Scientist: The target is fluoroacetyl-CoA thioesterase from Clostridium, or possibly one domain of it.

Target: MELNLKEGTSIIKNLKVTENETAIKMGSGDLEVYATPAMIALMENAAKDIASPELPAGFTTVGIEMNVKHIKSSPVGANIECKAILTKVENKKLFFDVEASDDHGTIGKGFHIRYIVNSKDFMARTKDS

Starting minibinder: SAFFSALSEFAPDEVTVKFTSDADFDDDDDNDLTATVILTGKDKNGNEVTKKFEDVPLAFFLS

Predicted structure:
């Protein structure tokens, strides 16, 4: 399998915090602020989208490691920017730095590892049906 | 998800989320596809909190 994944490739994802991405709405807290699980989902989505265009049909990536801190609260209406950077390609393992920010600076950061899998083979191993 | 619900015990700006797959993907074996999830941080009163979830199905993290 030939892959055109270049270390240093980055992507930026943007979203505006709505009621649906808040801690109180998602049940991860009592406040109407941007939820930690919402930030993590955005980080995973960003990393996935670096890899996906370069994969052959029938292949995807799965998250195998996440290590991130959420260090600042953002209100409803805040503009969230998430940057992912592919820092290392090691066989089927893809290493990413991830960072999210709002209008006033960094709100979370860490690293994430994804693994390239064949979708059908992976789903067969999970016995999910 | 269970670990998303557990996040409600943490102050919203004092949490670290770690998960690590238990599977050996390098070997293409029939390993169980599970992960260990660790949440660390502080609760709303400033007390240190750690929550650990073992044997979480890795399919849970598919996108």
């Amino acid at each position: 399998m030939e892959l055109n994944l270049k270390e240093g490739t980055s992507i930026i994802k943007n979203l505006k915090v709505t009621e649906n991405e808040t801690a109180i709405k998602m049940g991860s807290g009592d406040l109407e602020v941007y939820a930690t699980p919402a930030m993590i989902a955005l980080m995973e989505n960003a990393a996935k989208d670096i890899a996906s265009p370069e994969l052959p049909a029938g292949f995807t990536t799965v998250g195998i490691e996440m290590n991130v801190k959420h260090i600042k609260s953002s209100p409803v209406g805040a503009n969230i920017e998430c940057k992912a950077i592919l820092t290392k390609v090691e066989n089927k393992k893809l290493f990413f730095d991830v960072e999210a920010s709002d209008d006033h600076g960094t709100i979370g950061k860490g690293f994430h590892i994804r693994y390239i899998v064949n979708s059908k083979d992976f789903m067969a191993r999970t016995k999910d049906s | 998800s269970a670990f998303f619900s557990a996040l409600s015990e943490f102050a919203p700006d004092e949490v670290t989320v770690k998960f690590t797959s238990d599977a050996d993907f390098d070997d293409d074996d029939d390993n169980d596809l599970t992960a260990t999830v660790i949440l660390t941080g502080k609760d709303k009163n400033g007390n240190e909190v750690t929550k650990k979830f073992e044997d979480v199905p890795l399919a849970f993290f598919l996108s």

Where is the site?

Colleague: It centres on the target's strand from V62 to H70, which pairs with the binder's first strand. The binder's helix lies against target S28 and P37, and its loops cover target V62, I64, Y115, V117 and F122. All structures and binding effects here are computed, not measured.

Scientist: The first round is T20K. Binder T20 only grazes target I64 and E65.

Colleague: Predicted affinity rises, making this the working design. The lysine lies against target E65, probably helped by its length and opposite charge.

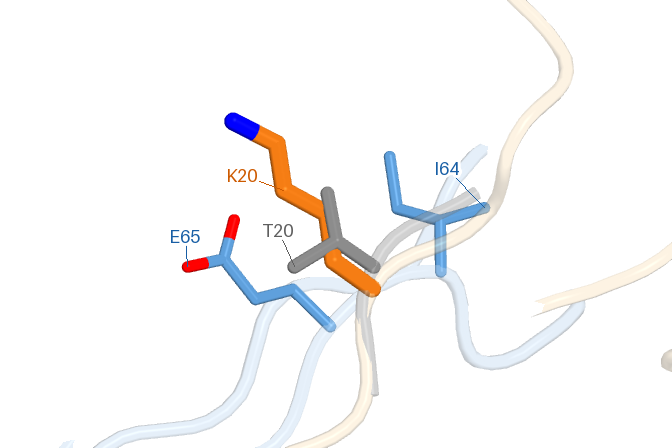
Binder T20K beside target I64 and E65, with the old side chain gray, the new one orange and target residues blue. Each close-up shows one of several predicted models, with close polar atoms joined by dashes; a bond that most other predictions lack is treated as absent in the text.

Scientist: What about D13I? The aspartate rests against target I71 and K72.

Colleague: Predicted affinity falls sharply. Isoleucine touches the same residues, so the cost may come from losing a negative charge near target K72.

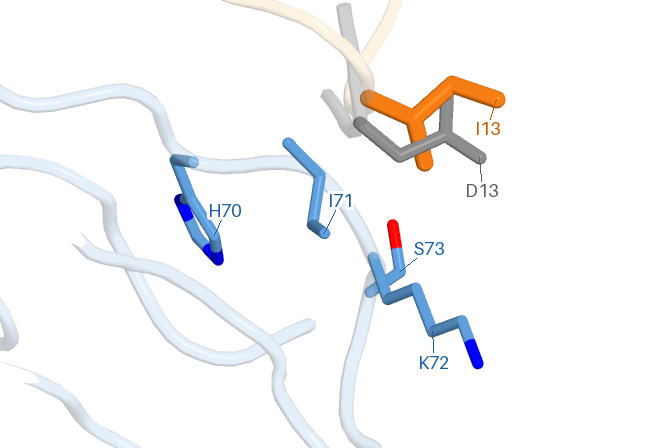
Binder D13I with target H70, I71, K72 and S73.

Scientist: And P12Q+D13I? Besides those aspartate contacts, binder P12 brushes target L31, V33, T36, H70 and S73.

Colleague: The pair is predicted to be very harmful, and the binder has no reliable placement. D13I is costly alone, so glutamine's effect is unclear.

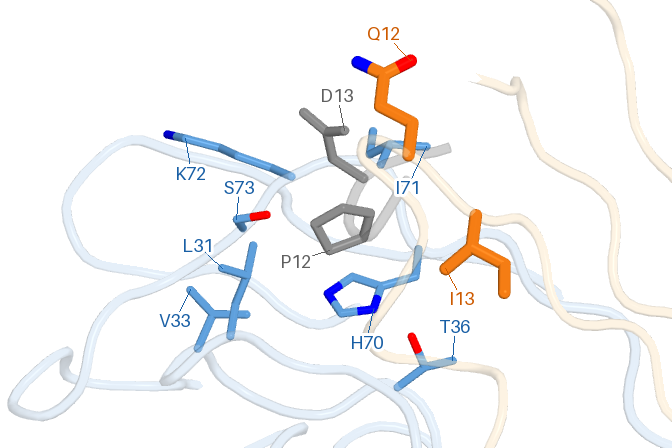
Binder P12Q+D13I laid onto the earlier pose, near target H70, I71 and K72.

Scientist: Next is V17Y+S21N. Binder V17 touches target I40 and S21 touches target I64, and their backbones bond to target V68 and I64, respectively.

Colleague: Predicted affinity falls. Tyrosine adds contact with target M66 and V68, but asparagine keeps only the backbone bond, and binder F25 and D26 lose hydrogen bonds to target Y115. Bulkier strand residues may displace that loop.

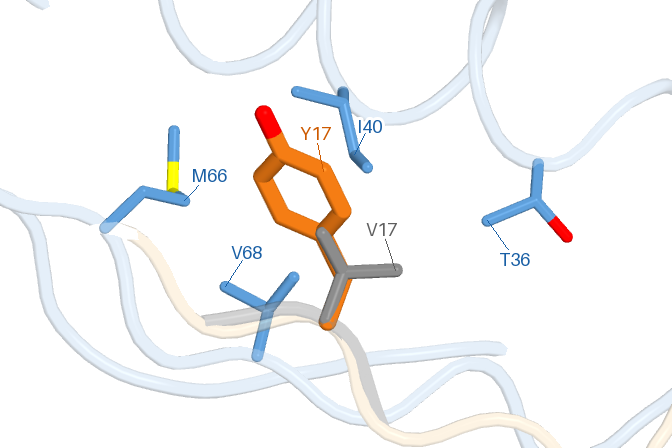
Binder V17Y with target T36, I40, M66 and V68.

Scientist: How does L7S+S8A+K20I fare? Binder L7 meets target S28 and P37, S8 bonds to target S28's backbone and touches G29, and K20 meets target E65.

Colleague: Predicted affinity falls steeply, leaving the pose uncertain. Losing leucine's bulk or lysine's charge could each contribute.

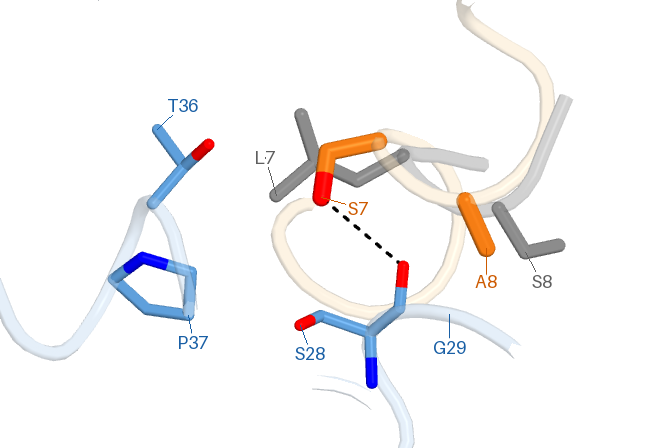
Binder L7S+S8A with target S28, G29, T36 and P37.

Scientist: Then L7K+P12A+F61Y? Binder L7 sits on target S28 and P37, P12 lightly touches the patch around target L31, and F61 skims target E44.

Colleague: This is predicted to be severely harmful, again without a dependable pose. A charge may suit target P37 poorly, though lysine isn't tested alone.

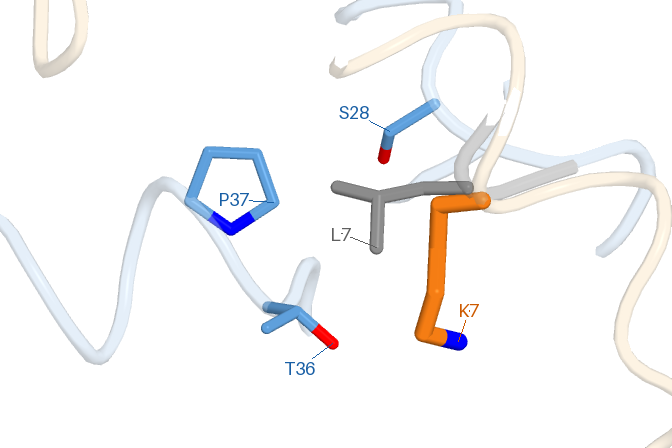
Binder L7K with target S28, T36 and P37.

Scientist: What does L62N do? The leucine lies against target V62 and F122.

Colleague: It is predicted to be helpful and joins the working design. Asparagine gives up target F122, keeps V62 and hydrogen-bonds to the backbone of target G63. Binder D29's backbone also bonds to target R125. An amide probably helps by satisfying exposed backbone, which leucine's side chain cannot do.

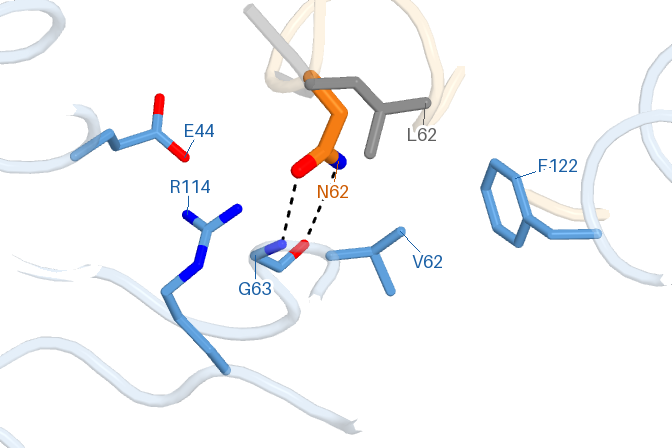
Binder L62N with target E44, V62, G63, R114 and F122.

Scientist: Now F3Y+F19W. Binder F3 has no steady contact, while F19 covers target G63 through M66 and pairs with M66's backbone.

Colleague: Predicted affinity rises, and both carry forward. Tyrosine grazes target I40, and tryptophan keeps the same partners. Its larger ring may cover the strand better, but either substitution could be responsible.

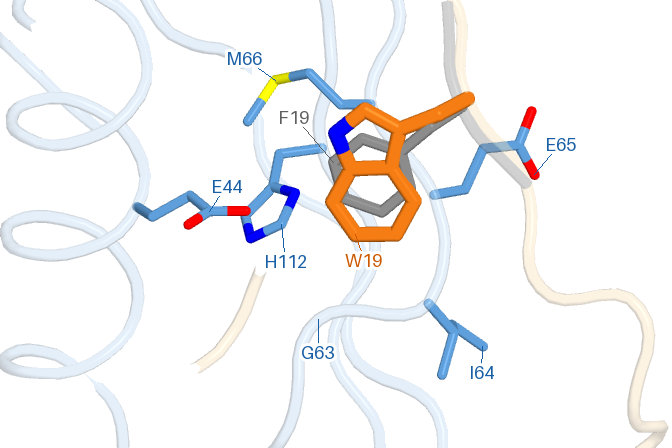
Binder F19W with target G63, I64, E65 and M66.

Scientist: And L7F+V15P+W19F? Binder L7 contacts target S28 and P37, V15 pairs with target H70's backbone, and W19 spans target G63 through M66.

Colleague: Predicted affinity falls a long way. Those contacts persist, and binder F7 and P15 both reach target T36, so contacts don't explain it. Proline, lacking a backbone NH, may strain the strand.

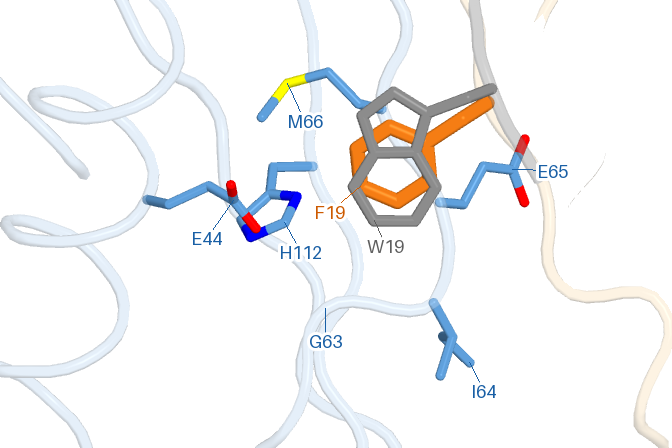
Binder W19F with target G63, I64, E65 and M66.

Scientist: What of V15N+D26W? Binder V15 has that bond to target H70, and D26 forms a salt bridge with target K93 and a hydrogen bond with Y115.

Colleague: They are predicted to be very harmful. Asparagine adds a bond to target T36, and tryptophan's backbone bonds to target Y115, but the salt bridge disappears and binder F25 leaves target V62. Losing the charge or the strand-favoring valine may matter.

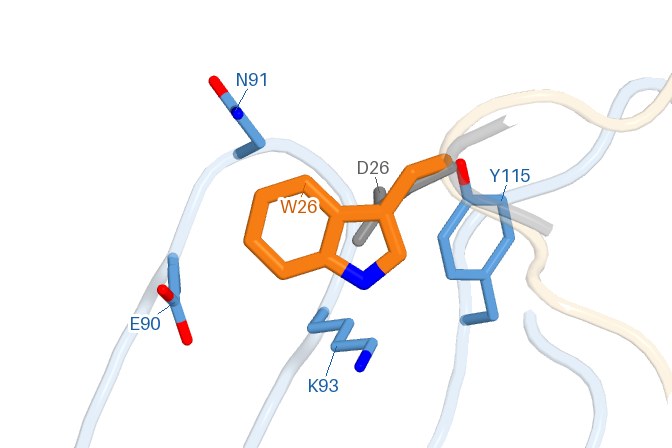
Binder D26W with target E90, N91, K93 and Y115.

Scientist: Consider V15Y+V17A+F25S. The valines pair with target H70 and V68, with V17 also touching target I40. Binder F25 covers target V62, I64, Y115, V117 and F122.

Colleague: Predicted affinity falls drastically, and no clear pose emerges. Alanine and serine plausibly leave hydrophobic surface uncovered, though the new tyrosine could also interfere.

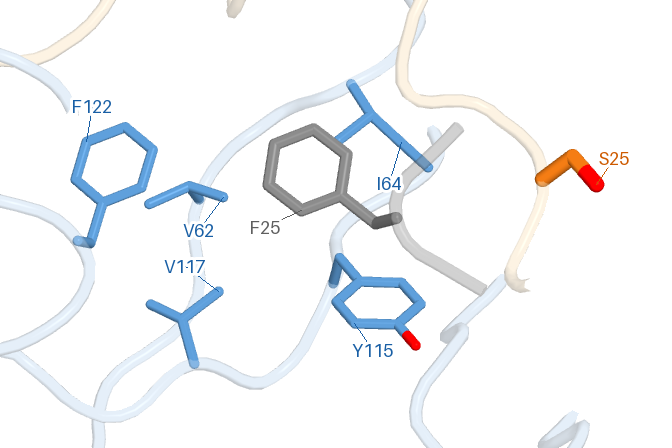
Binder F25S laid onto the earlier pose, with target V62, I64, Y115, V117 and F122.

Scientist: How about Y3Q+K20L+L58F? Binder Y3 grazes target I40, K20 meets target E65, and L58 brushes target G63.

Colleague: The combination is predicted to be harmful. Phenylalanine reaches target V62 and F122, but binder N62 loses target V62, perhaps through crowding. Glutamine has no steady partner, and leucine meets target E65 without a complementary charge.

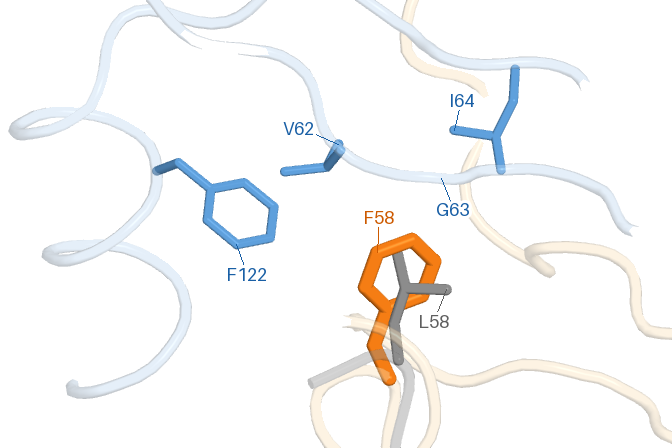
Binder L58F with target V62, G63, I64 and F122.

Scientist: And S8T+F25Y+L58P? Binder S8 bonds to target S28's backbone, F25 covers the hydrophobic patch around target Y115, and L58 skims target G63.

Colleague: Predicted affinity falls. Threonine adds packing on target S28 and G29, tyrosine keeps the same partners, and proline loses contact. Binder D26 loses its bridge to target K93 and binder N62 leaves target V62, suggesting the loops shift.

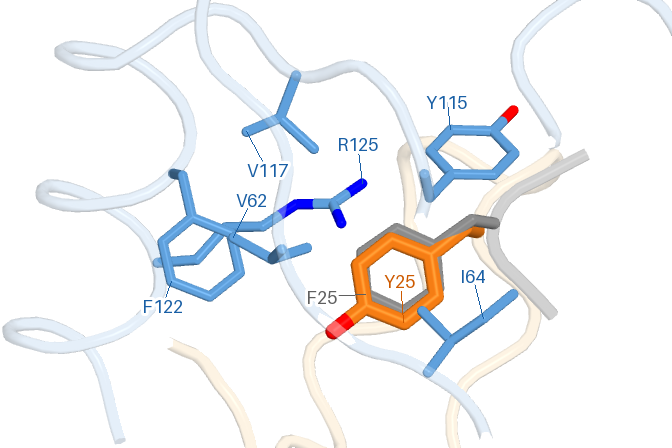
Binder F25Y with target V62, I64, Y115, V117, F122 and R125.

Scientist: What happens with F4L? The ring rests on target M26 and P37.

Colleague: It is predicted to be harmless, with no real gain, so F4 stays. Leucine retains only target P37, implying that the M26 contact matters little.

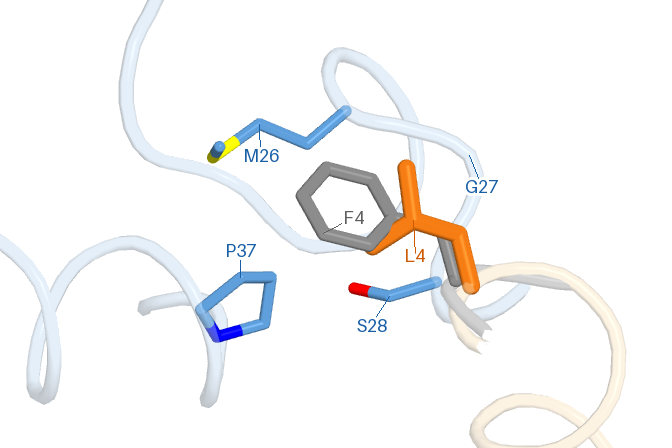
Binder F4L with target M26, G27, S28 and P37.

Scientist: Then E14D+F61L? Binder E14 lightly touches target H70, and F61 lightly touches target E44.

Colleague: Predicted affinity rises, and both enter the working design. Aspartate's backbone bonds to target H70's. Leucine still only grazes target E44, but binder S63 now hydrogen-bonds to it. Either end of the interface could supply the gain.

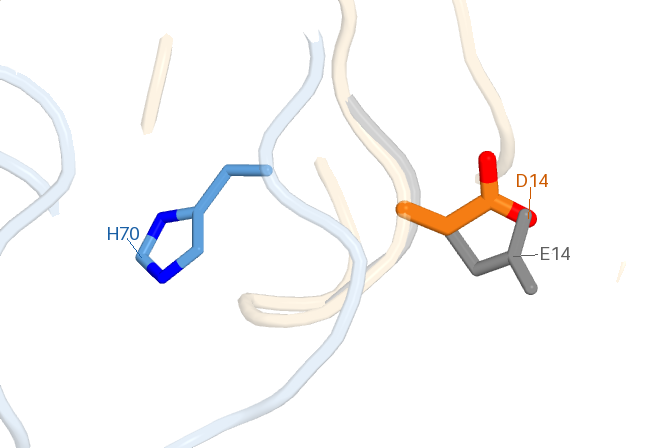
Binder E14D beside target H70.

Scientist: And S21A+F25P+D32R? Binder S21 touches and pairs with target I64. F25 meets target I64, Y115, V117 and F122, with a backbone bond to Y115. D32 has no steady partner.

Colleague: The set is predicted to be helpful and is kept. Alanine preserves serine's contacts, and arginine brushes target S129. Proline loses the backbone bond but covers the patch, including target V62. Binder D26 switches from target K93 to K92, and D24 settles against target Y115. Proline may favorably reshape the loop, though its share is unresolved.

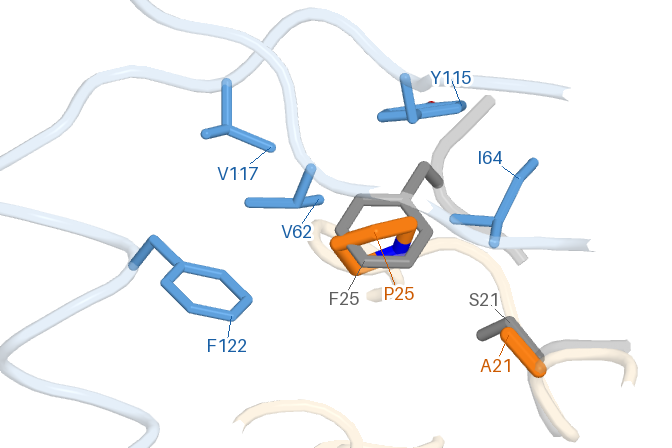
Binder S21A+F25P with target V62, I64, Y115, V117 and F122, the old binder laid onto the new pose.

Scientist: Which design is best overall?

Colleague: This one, carrying F3Y+E14D+F19W+T20K+S21A+F25P+D32R+F61L+L62N. Its predicted affinity is far above the start's, with a confidently modelled interface.

Final sequence: SAYFSALSEFAPDDVTVKWKADADPDDDDDNRLTATVILTGKDKNGNEVTKKFEDVPLAFLNS

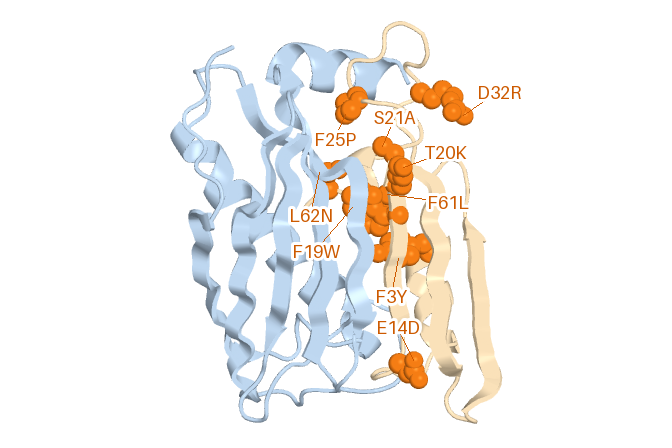
The final complex, with the target pale blue, the binder pale orange and side chains differing from the start as orange spheres.

Scientist: So what does this target want?

Colleague: The predictions favor a strand pairing with target I64, M66, V68 and H70. Along it, they favor valines at binder 15 and 17, an aromatic at 19, lysine at 20 facing target E65, and a small residue at 21. Hydrophobic residues at binder 4 and 7 cover target P37, while binder P25 and L33 cover the surface around target F122.

Around that core, they favor aspartates at binder 13, 24, 26 and 28, near target K72, K93, K92 and R125, respectively, and asparagine at binder 62 for the target's backbone. Avoid isoleucine at binder 13. With less certainty, since these changes come in combinations, avoid polar residues at 7, replacing V15, or removing the charges at 20 and 26.